# Recognition of the Spt7 bromodomain by a helical minibinder

The starting design was an 80-residue minibinder that laid two helices and their connecting loop against the bromodomain of Spt7, a SAGA complex subunit from Schizosaccharomyces pombe. All structures and binding effects described here were computed predictions, not measurements.

Target sequence: IGQEELYEAAEKVVLELRSYTEHSLAFLTKVSKRDAPDYYTVIKEPMDLGTILRNLKNLHYNSKKEFVHDLMLIWSNCFLYNSHPDHPLRVHAQFMKDKSLELINLI

Starting design: SELDKKIDAYLKEQFKKFVKANKEVIQKYVDSGYSGDGDDPELQQIGKNIEGVVSAFIRLQNALDAQRQALLALGAALSQ

The two are predicted to dock like this:
């Protein structure tokens, strides 16, 4: 698969994930240090859907594996930071993870 | 449990109210294609607005989690 085909498919995945607004909201932009001052000490590899779109625009990814790694970071960071099992953001992250897994299989 | 079910319904209702109240800001961002870069002042304002909504949503979810824990603790205490 060519690099342009990868980027077109990856962009479609991110845009579709973004469109699930009932679940995507917390993951659209970078976590603000003002809202979560300890976030960047707990989470060593922050990621969000907006950052992935910028990375795609800047041709940052050399493979599907690199794109998928960043995409899955979003959900695993949520589970790590919001570690309490009943935290409501975990429900949203689980939905988004499941959709991500479905969509990346189409690349 | 019955308490867990009532709490889940309440949290789901709070989520729905938040999304409804912020629907225009959220949809405008999703429709814009904005990725957080560029010099267009209108797109930059869309980005600032969604950052505010995301910030408020995260704070709401954390508050609802704290409320869930308090209600579950009260339920356990009343069951002893």
């Amino acid at each position: 698969i060519g690099q342009e085909e990868l980027y077109e498919a990856a962009e479609k995945v991110v845009l579709e994930l973004r469109s699930y607004t009932e679940h995507s909201l917390a993951f659209l932009t970078k976590v603000s240090k003002r809202d979560a001052p300890d976030y960047y000490t707990v989470i060593k590899e922050p990621m969000d859907l907006g950052t992935i779109l910028r990375n795609l625009k800047n041709l940052h990814y050399n493979s599907k594996k690199e794109f998928v790694h960043d995409l899955m970071l979003i959900w695993s960071n949520c589970f790590l930071y919001n570690s309490h099992p009943d935290h409501p953001l975990r429900v949203h992250a689980q939905f988004m993870k499941d959709k991500s897994l479905e969509l990346i299989n189409l690349i | 449990s019955e308490l867990d079910k009532k709490i889940d319904a309440y949290l789901k209702e709070q989520f729905k109210k938040f999304v409804k109240a912020n629907k225009e800001v959220i949809q405008k961002y999703v429709d814009s294609g904005y990725s957080g870069d560029g010099d267009d002042p209108e797109l930059q304002q869309i980005g600032k607005n969604i950052e505010g909504v995301v910030s408020a949503f995260i704070r709401l979810q954390n508050a609802l989690d704290a409320q869930r824990q308090a209600l579950l603790a009260l339920g356990a205490a009343l069951s002893q």

Binder residues Phe18, Ile26, Val53, Val54 and Phe57 gathered around target Leu25, while Tyr29 and Ile50 covered target Leu28. The binder's loop reached target Arg54 and Lys57, and its second helix ran past target Asp35 toward target His84, His87 and Pro88. Each candidate carried binder mutations made on the running best, initially this design.

## 1. Asp37Glu/Ile50Tyr

Asp37, in the binder's loop, formed a salt bridge with target Lys57, and Ile50, on the second helix, touched target Leu28. The candidate was predicted to perform like the running best and was set aside. Glu37 paired with target Arg54 instead, while Tyr50 retained target Leu28 and hydrogen-bonded to the backbone of target Leu25. Binder Tyr29 lost target Arg18, perhaps offsetting any benefit.

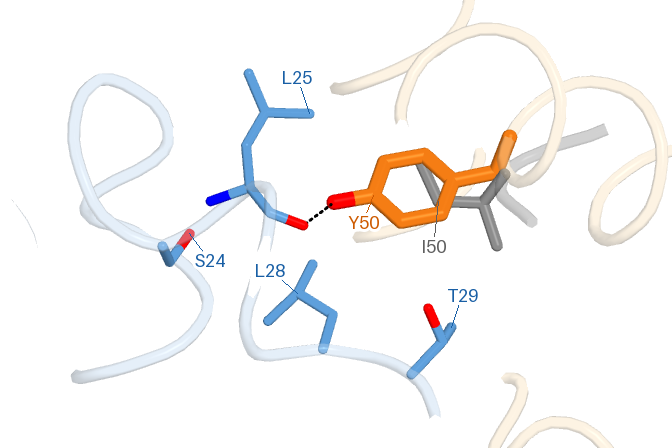
Ile50Tyr, with the old side chain gray, the new one orange, and target residues including Leu25, Leu28 and Thr29 blue. These views use one predicted model apiece and draw its polar contacts as dashes; the text goes by what most predictions agree on, which may be fewer bonds.

## 2. Gly33Ile/Arg59Tyr

Loop residue Gly33 grazed target Arg18, and Arg59 formed a salt bridge with target Asp35. Against the running best, this candidate lost heavily on predicted affinity. It could not be placed reliably on the target. A branched side chain may have strained the loop, or the missing charge may have mattered.

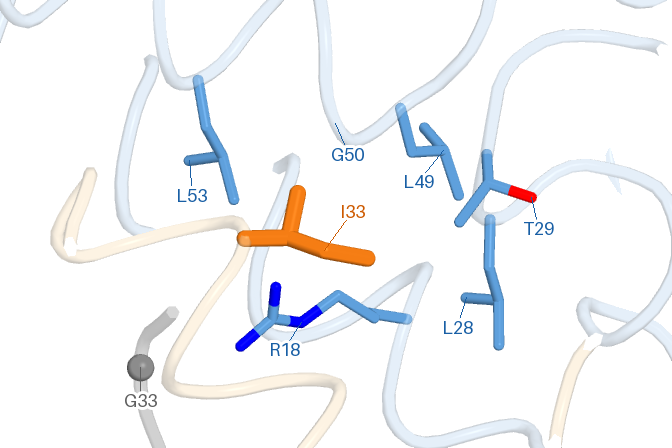
Gly33Ile laid onto the earlier design's pose, near target Arg18, Leu28 and Leu53.

## 3. Asp37Leu/Ile50Asn

Asp37 lay against target Arg54 and Lys57, and Ile50 against target Leu28. The candidate was predicted to lose much of its affinity, and no dependable pose emerged. Unlike candidate 1, it preserved neither the acid beside a basic patch nor the hydrophobic cover for a leucine, either of which could explain the difference.

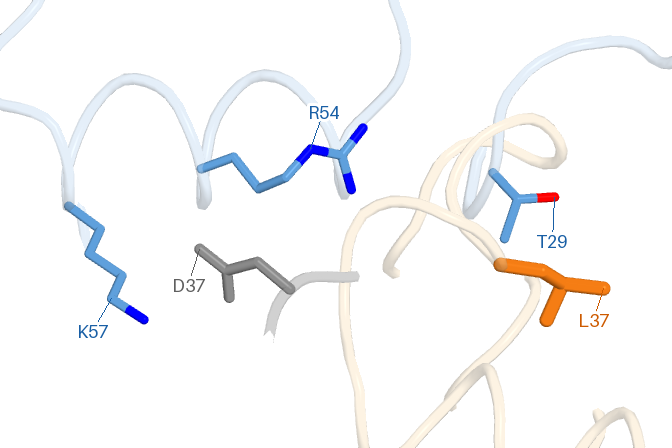
Asp37Leu laid onto the earlier design's pose, with target Thr29, Arg54 and Lys57.

## 4. Phe18Tyr/Phe57Leu

Both binder phenylalanines touched target Leu25, and Phe57 also met target Ala26 and Leu89. With both altered, the modelled grip stayed about as it was, and the running best stood. Tyr18 kept its contact, but Leu57 had no stable partner. The binder shifted, bringing its first helix against target His84 and Pro88, which possibly compensated.

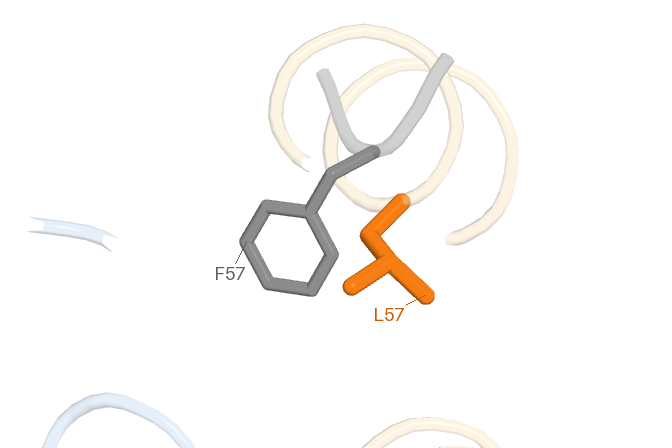
Phe57Leu, with the old binder laid onto the new pose.

## 5. Phe57Ala/Arg68Pro

Phe57 rested on the hydrophobic patch around target Leu25, while Arg68 only brushed target Asp86. After these mutations, the binder showed a large loss in computed affinity. The pose moved, and neither new residue held a contact. Proline probably disturbed the second helix, although its effect could not be separated from removal of the ring.

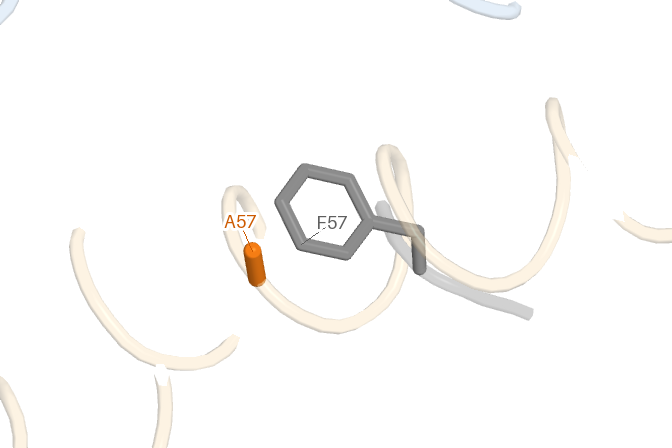
Phe57Ala, with the old binder superimposed on the new pose.

## 6. Leu11Glu

Leu11, on the binder's first helix, had no lasting contact with the target. The candidate was predicted to outperform the running best by a wide margin and replaced it. Glu11 made no lasting contact either, but binder Ile58 now met target Ala26, and Asp65 hydrogen-bonded to target His84. The benefit was presumably indirect, as contacts at the mutated position did not explain it.

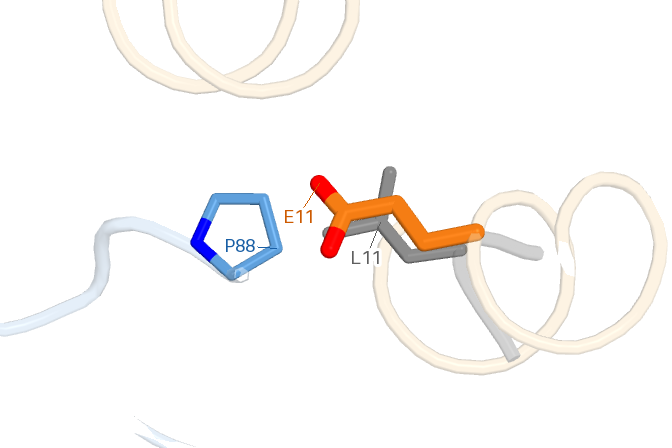
Leu11Glu, shown with target Pro88.

## 7. Phe15Arg/Asn62Thr

Phe15 lay against target Glu22 and His92, and Asn62 hydrogen-bonded to target His87. The candidate tied with the running best on predicted affinity and was not kept. Arg15 formed a salt bridge with target Glu22 and still touched target His92, whereas Thr62 scarcely reached target His87. The gain and loss may have cancelled, or both may have been small.

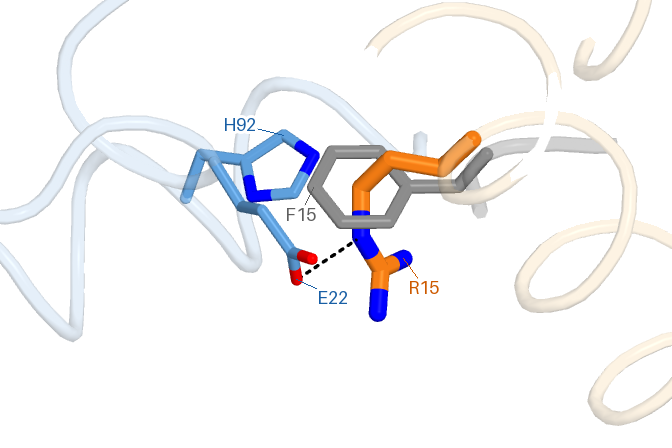
Phe15Arg beside target Glu22 and His92.

## 8. Arg68Ala

In the running best, Arg68 leaned on target Asp86 and formed a salt bridge with it. The candidate was predicted to lose a great deal of affinity. Ala68 made no stable contact, and binder Ile58 lost target Ala26. The long, positive side chain probably helped seat this end of the helix beside the target's acidic residue.

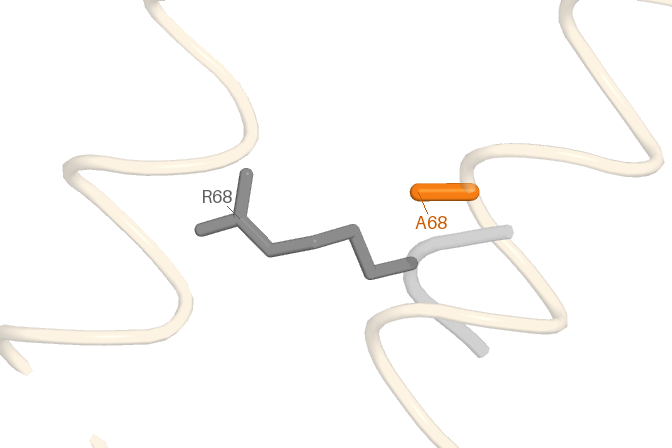
Arg68Ala, with the old binder laid onto the new pose.

## 9. Ser35Phe/Gln69Lys

Binder Ser35 touched target Leu53 and made a backbone hydrogen bond to target Arg54, while Gln69 touched target His84 and hydrogen-bonded to target Asp86. The mutations greatly loosened the modelled grip. Both hydrogen bonds disappeared, and binder Asp65 lost target His84. Lysine may have unsettled this polar cluster, but it was not tested alone.

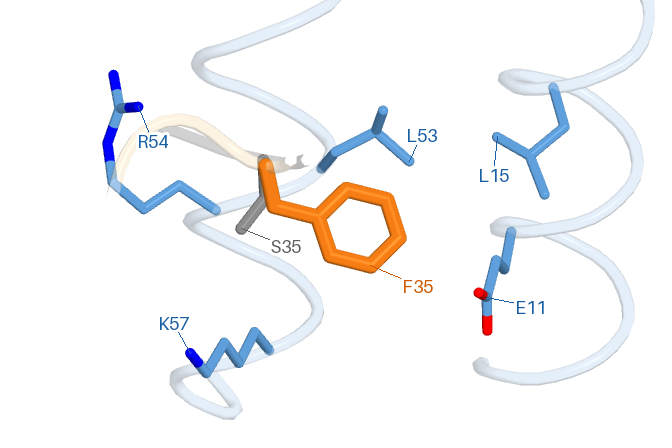
Ser35Phe among target residues including Leu53, Arg54 and Lys57.

## 10. Val54Leu

Binder Val54 sat centrally against target Leu25, Ala26 and Leu28. After the mutation, computed affinity fell far below that of the running best. Leu54 exchanged target Leu28 for target Thr29, and binder Glu51 and Ile58 lost contacts. Since both side chains are hydrophobic, size or shape was the likely problem.

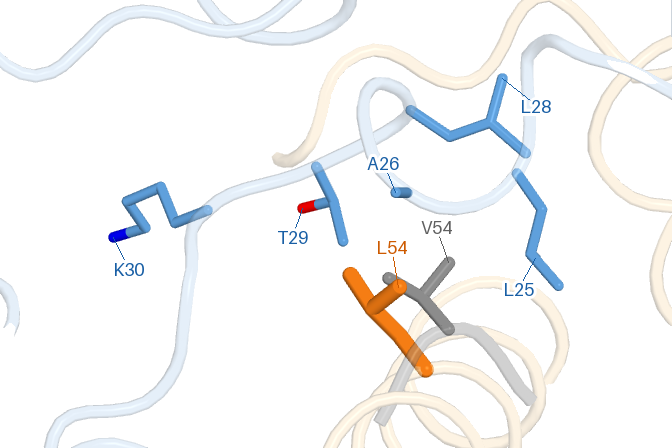
Val54Leu with target Leu25, Ala26, Leu28 and Thr29.

## 11. Phe57Ile/Gln69Glu

Phe57 now touched target Leu25, Ala26 and His92, and Gln69 engaged target His84 and Asp86. The candidate was predicted to underperform the running best. Ile57 did not reach target His92, and Glu69 had no stable partner. Reduced packing and repulsion from target Asp86 were both plausible causes.

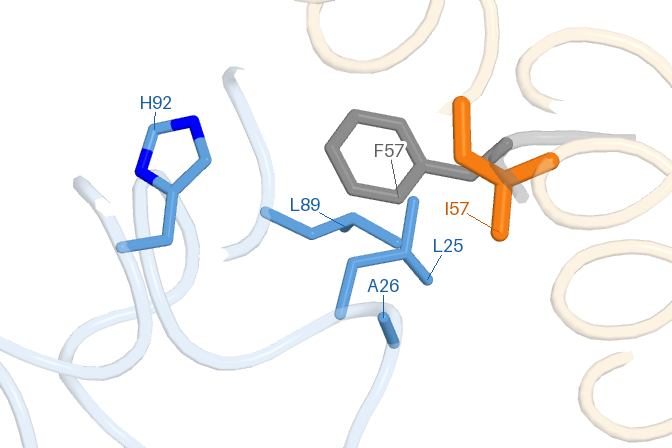
Phe57Ile with target Leu25, Ala26, Leu89 and His92.

## 12. Asp65His

Asp65 hydrogen-bonded to target His84 and touched target His87, close to the like charge of target Asp86. The candidate tied on predicted affinity, leaving the running best unchanged. His65 spread across the same target loop, but binder Arg68 and Gln69 lost their salt bridge and hydrogen bond to target Asp86. Relief of repulsion may have balanced those losses.

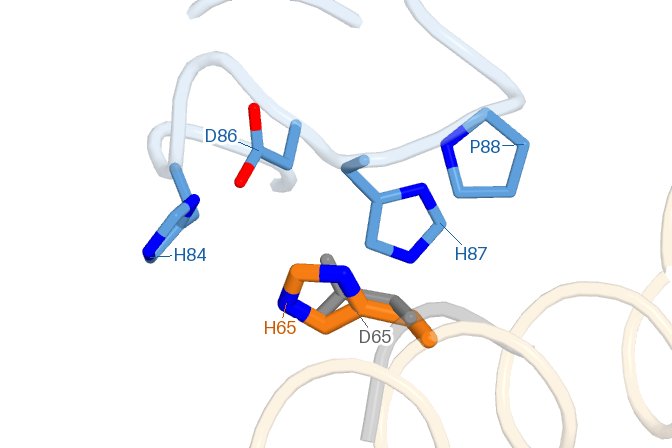
Asp65His beside target His84, Asp86, His87 and Pro88.

## 13. Phe57Ile

The binder ring that met target Leu25, Ala26 and His92 was here replaced alone. The candidate was predicted to lose affinity. Ile57 again missed target His92, so the decline in candidate 11 need not have come from Gln69Glu. Isoleucine's shorter, β-branched shape probably fitted poorly; leucine had been tolerated, though alongside Phe18Tyr and in a shifted pose.

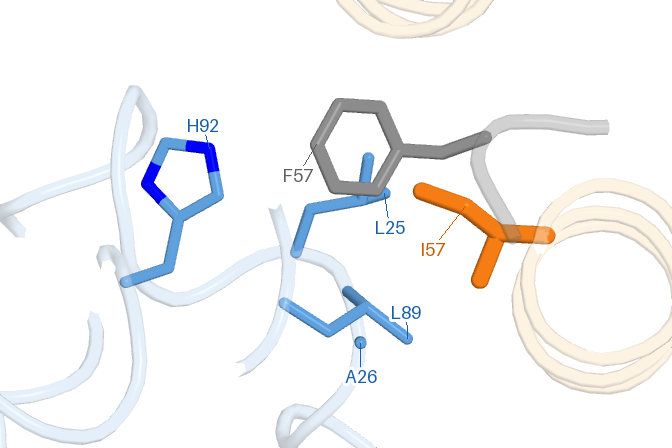
Phe57Ile near target Leu25, Ala26, Leu89 and His92.

## 14. Ser35Trp

Binder Ser35 adjoined target Leu53 and made a backbone hydrogen bond to target Arg54. Tryptophan left the modelled grip much as it was and was not adopted. It only skimmed target Gly50 and Arg54, suggesting that the serine's contacts were dispensable. This cast suspicion on Gln69Lys in candidate 9.

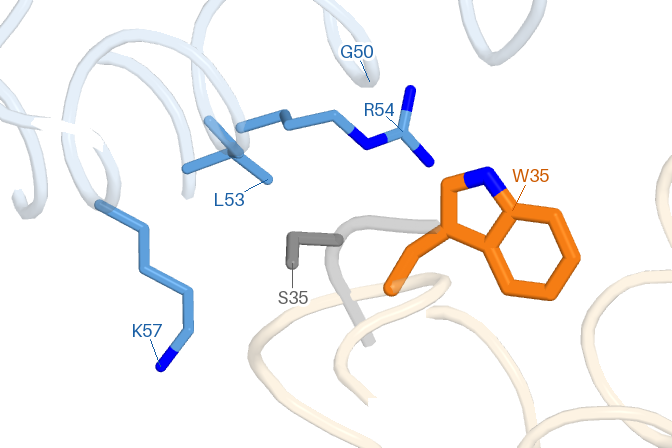
Ser35Trp with target Gly50, Leu53, Arg54 and Lys57.

## 15. Ser55His

Ser55 hydrogen-bonded to target Asp35. After the mutation, the binder showed parity in predicted affinity, and serine was retained. His55 preserved the bond and added packing, but binder Arg59 lost its salt bridge to the same aspartate. The two side chains may have competed for one partner.

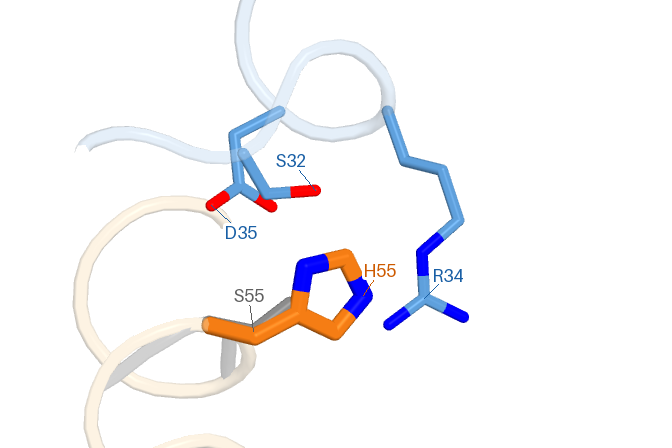
Ser55His beside target Ser32, Arg34 and Asp35.

## 16. Phe15Asn/Asn62Ser

Phe15 rested against target Glu22 and His92, while Asn62 hydrogen-bonded to target His87. The mutations tightened the modelled grip, and both were kept. Asn15 still touched target Glu22, and both it and binder Gln61 hydrogen-bonded to target His92. Ser62 had no stable contact. Polar pairing around target His92 plausibly outweighed the lost bond, although neither mutation was tested alone.

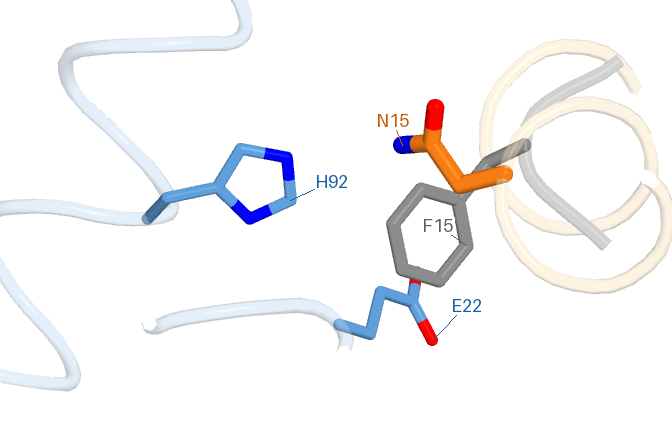
Phe15Asn beside target Glu22 and His92.

## The final design and the target's preferences

The best design overall carried Leu11Glu/Phe15Asn/Asn62Ser. It had a confidently modelled interface and was predicted to bind far better than the start.

Final design: SELDKKIDAYEKEQNKKFVKANKEVIQKYVDSGYSGDGDDPELQQIGKNIEGVVSAFIRLQSALDAQRQALLALGAALSQ

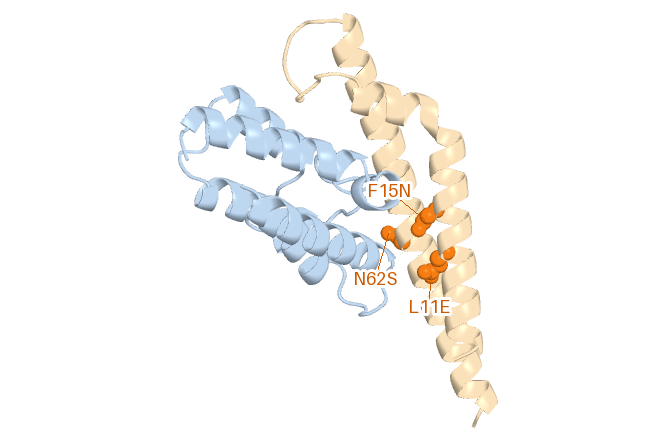
The final complex, with the target pale blue, the binder pale orange, and side chains that differ from the start as orange spheres.

The predictions favored a closely fitted hydrophobic center over target Leu25, Ala26 and Leu28, supplied by binder Phe18, Ile26, Tyr29, Ile50, Val53, Val54, Phe57 and Ile58. Valine was preferred to leucine at position 54, and phenylalanine to isoleucine at 57.

Around that center they favored polar partners: Arg68 and Gln69 facing target Asp86, and Asn15 (introduced with Ser62) and Gln61 facing target His92. Glutamate was strongly preferred to leucine at binder position 11, despite lacking a stable contact. Binder positions 35, 55 and 65 each tolerated a larger residue.

The clearest changes to avoid were shortening Arg68 to alanine and enlarging Val54 to leucine. Paired mutations argued, less certainly, against proline in the second helix, a charge at position 69, a branched residue at 33, a small polar residue at 50, and removal of the charges facing target Lys57 and Asp35.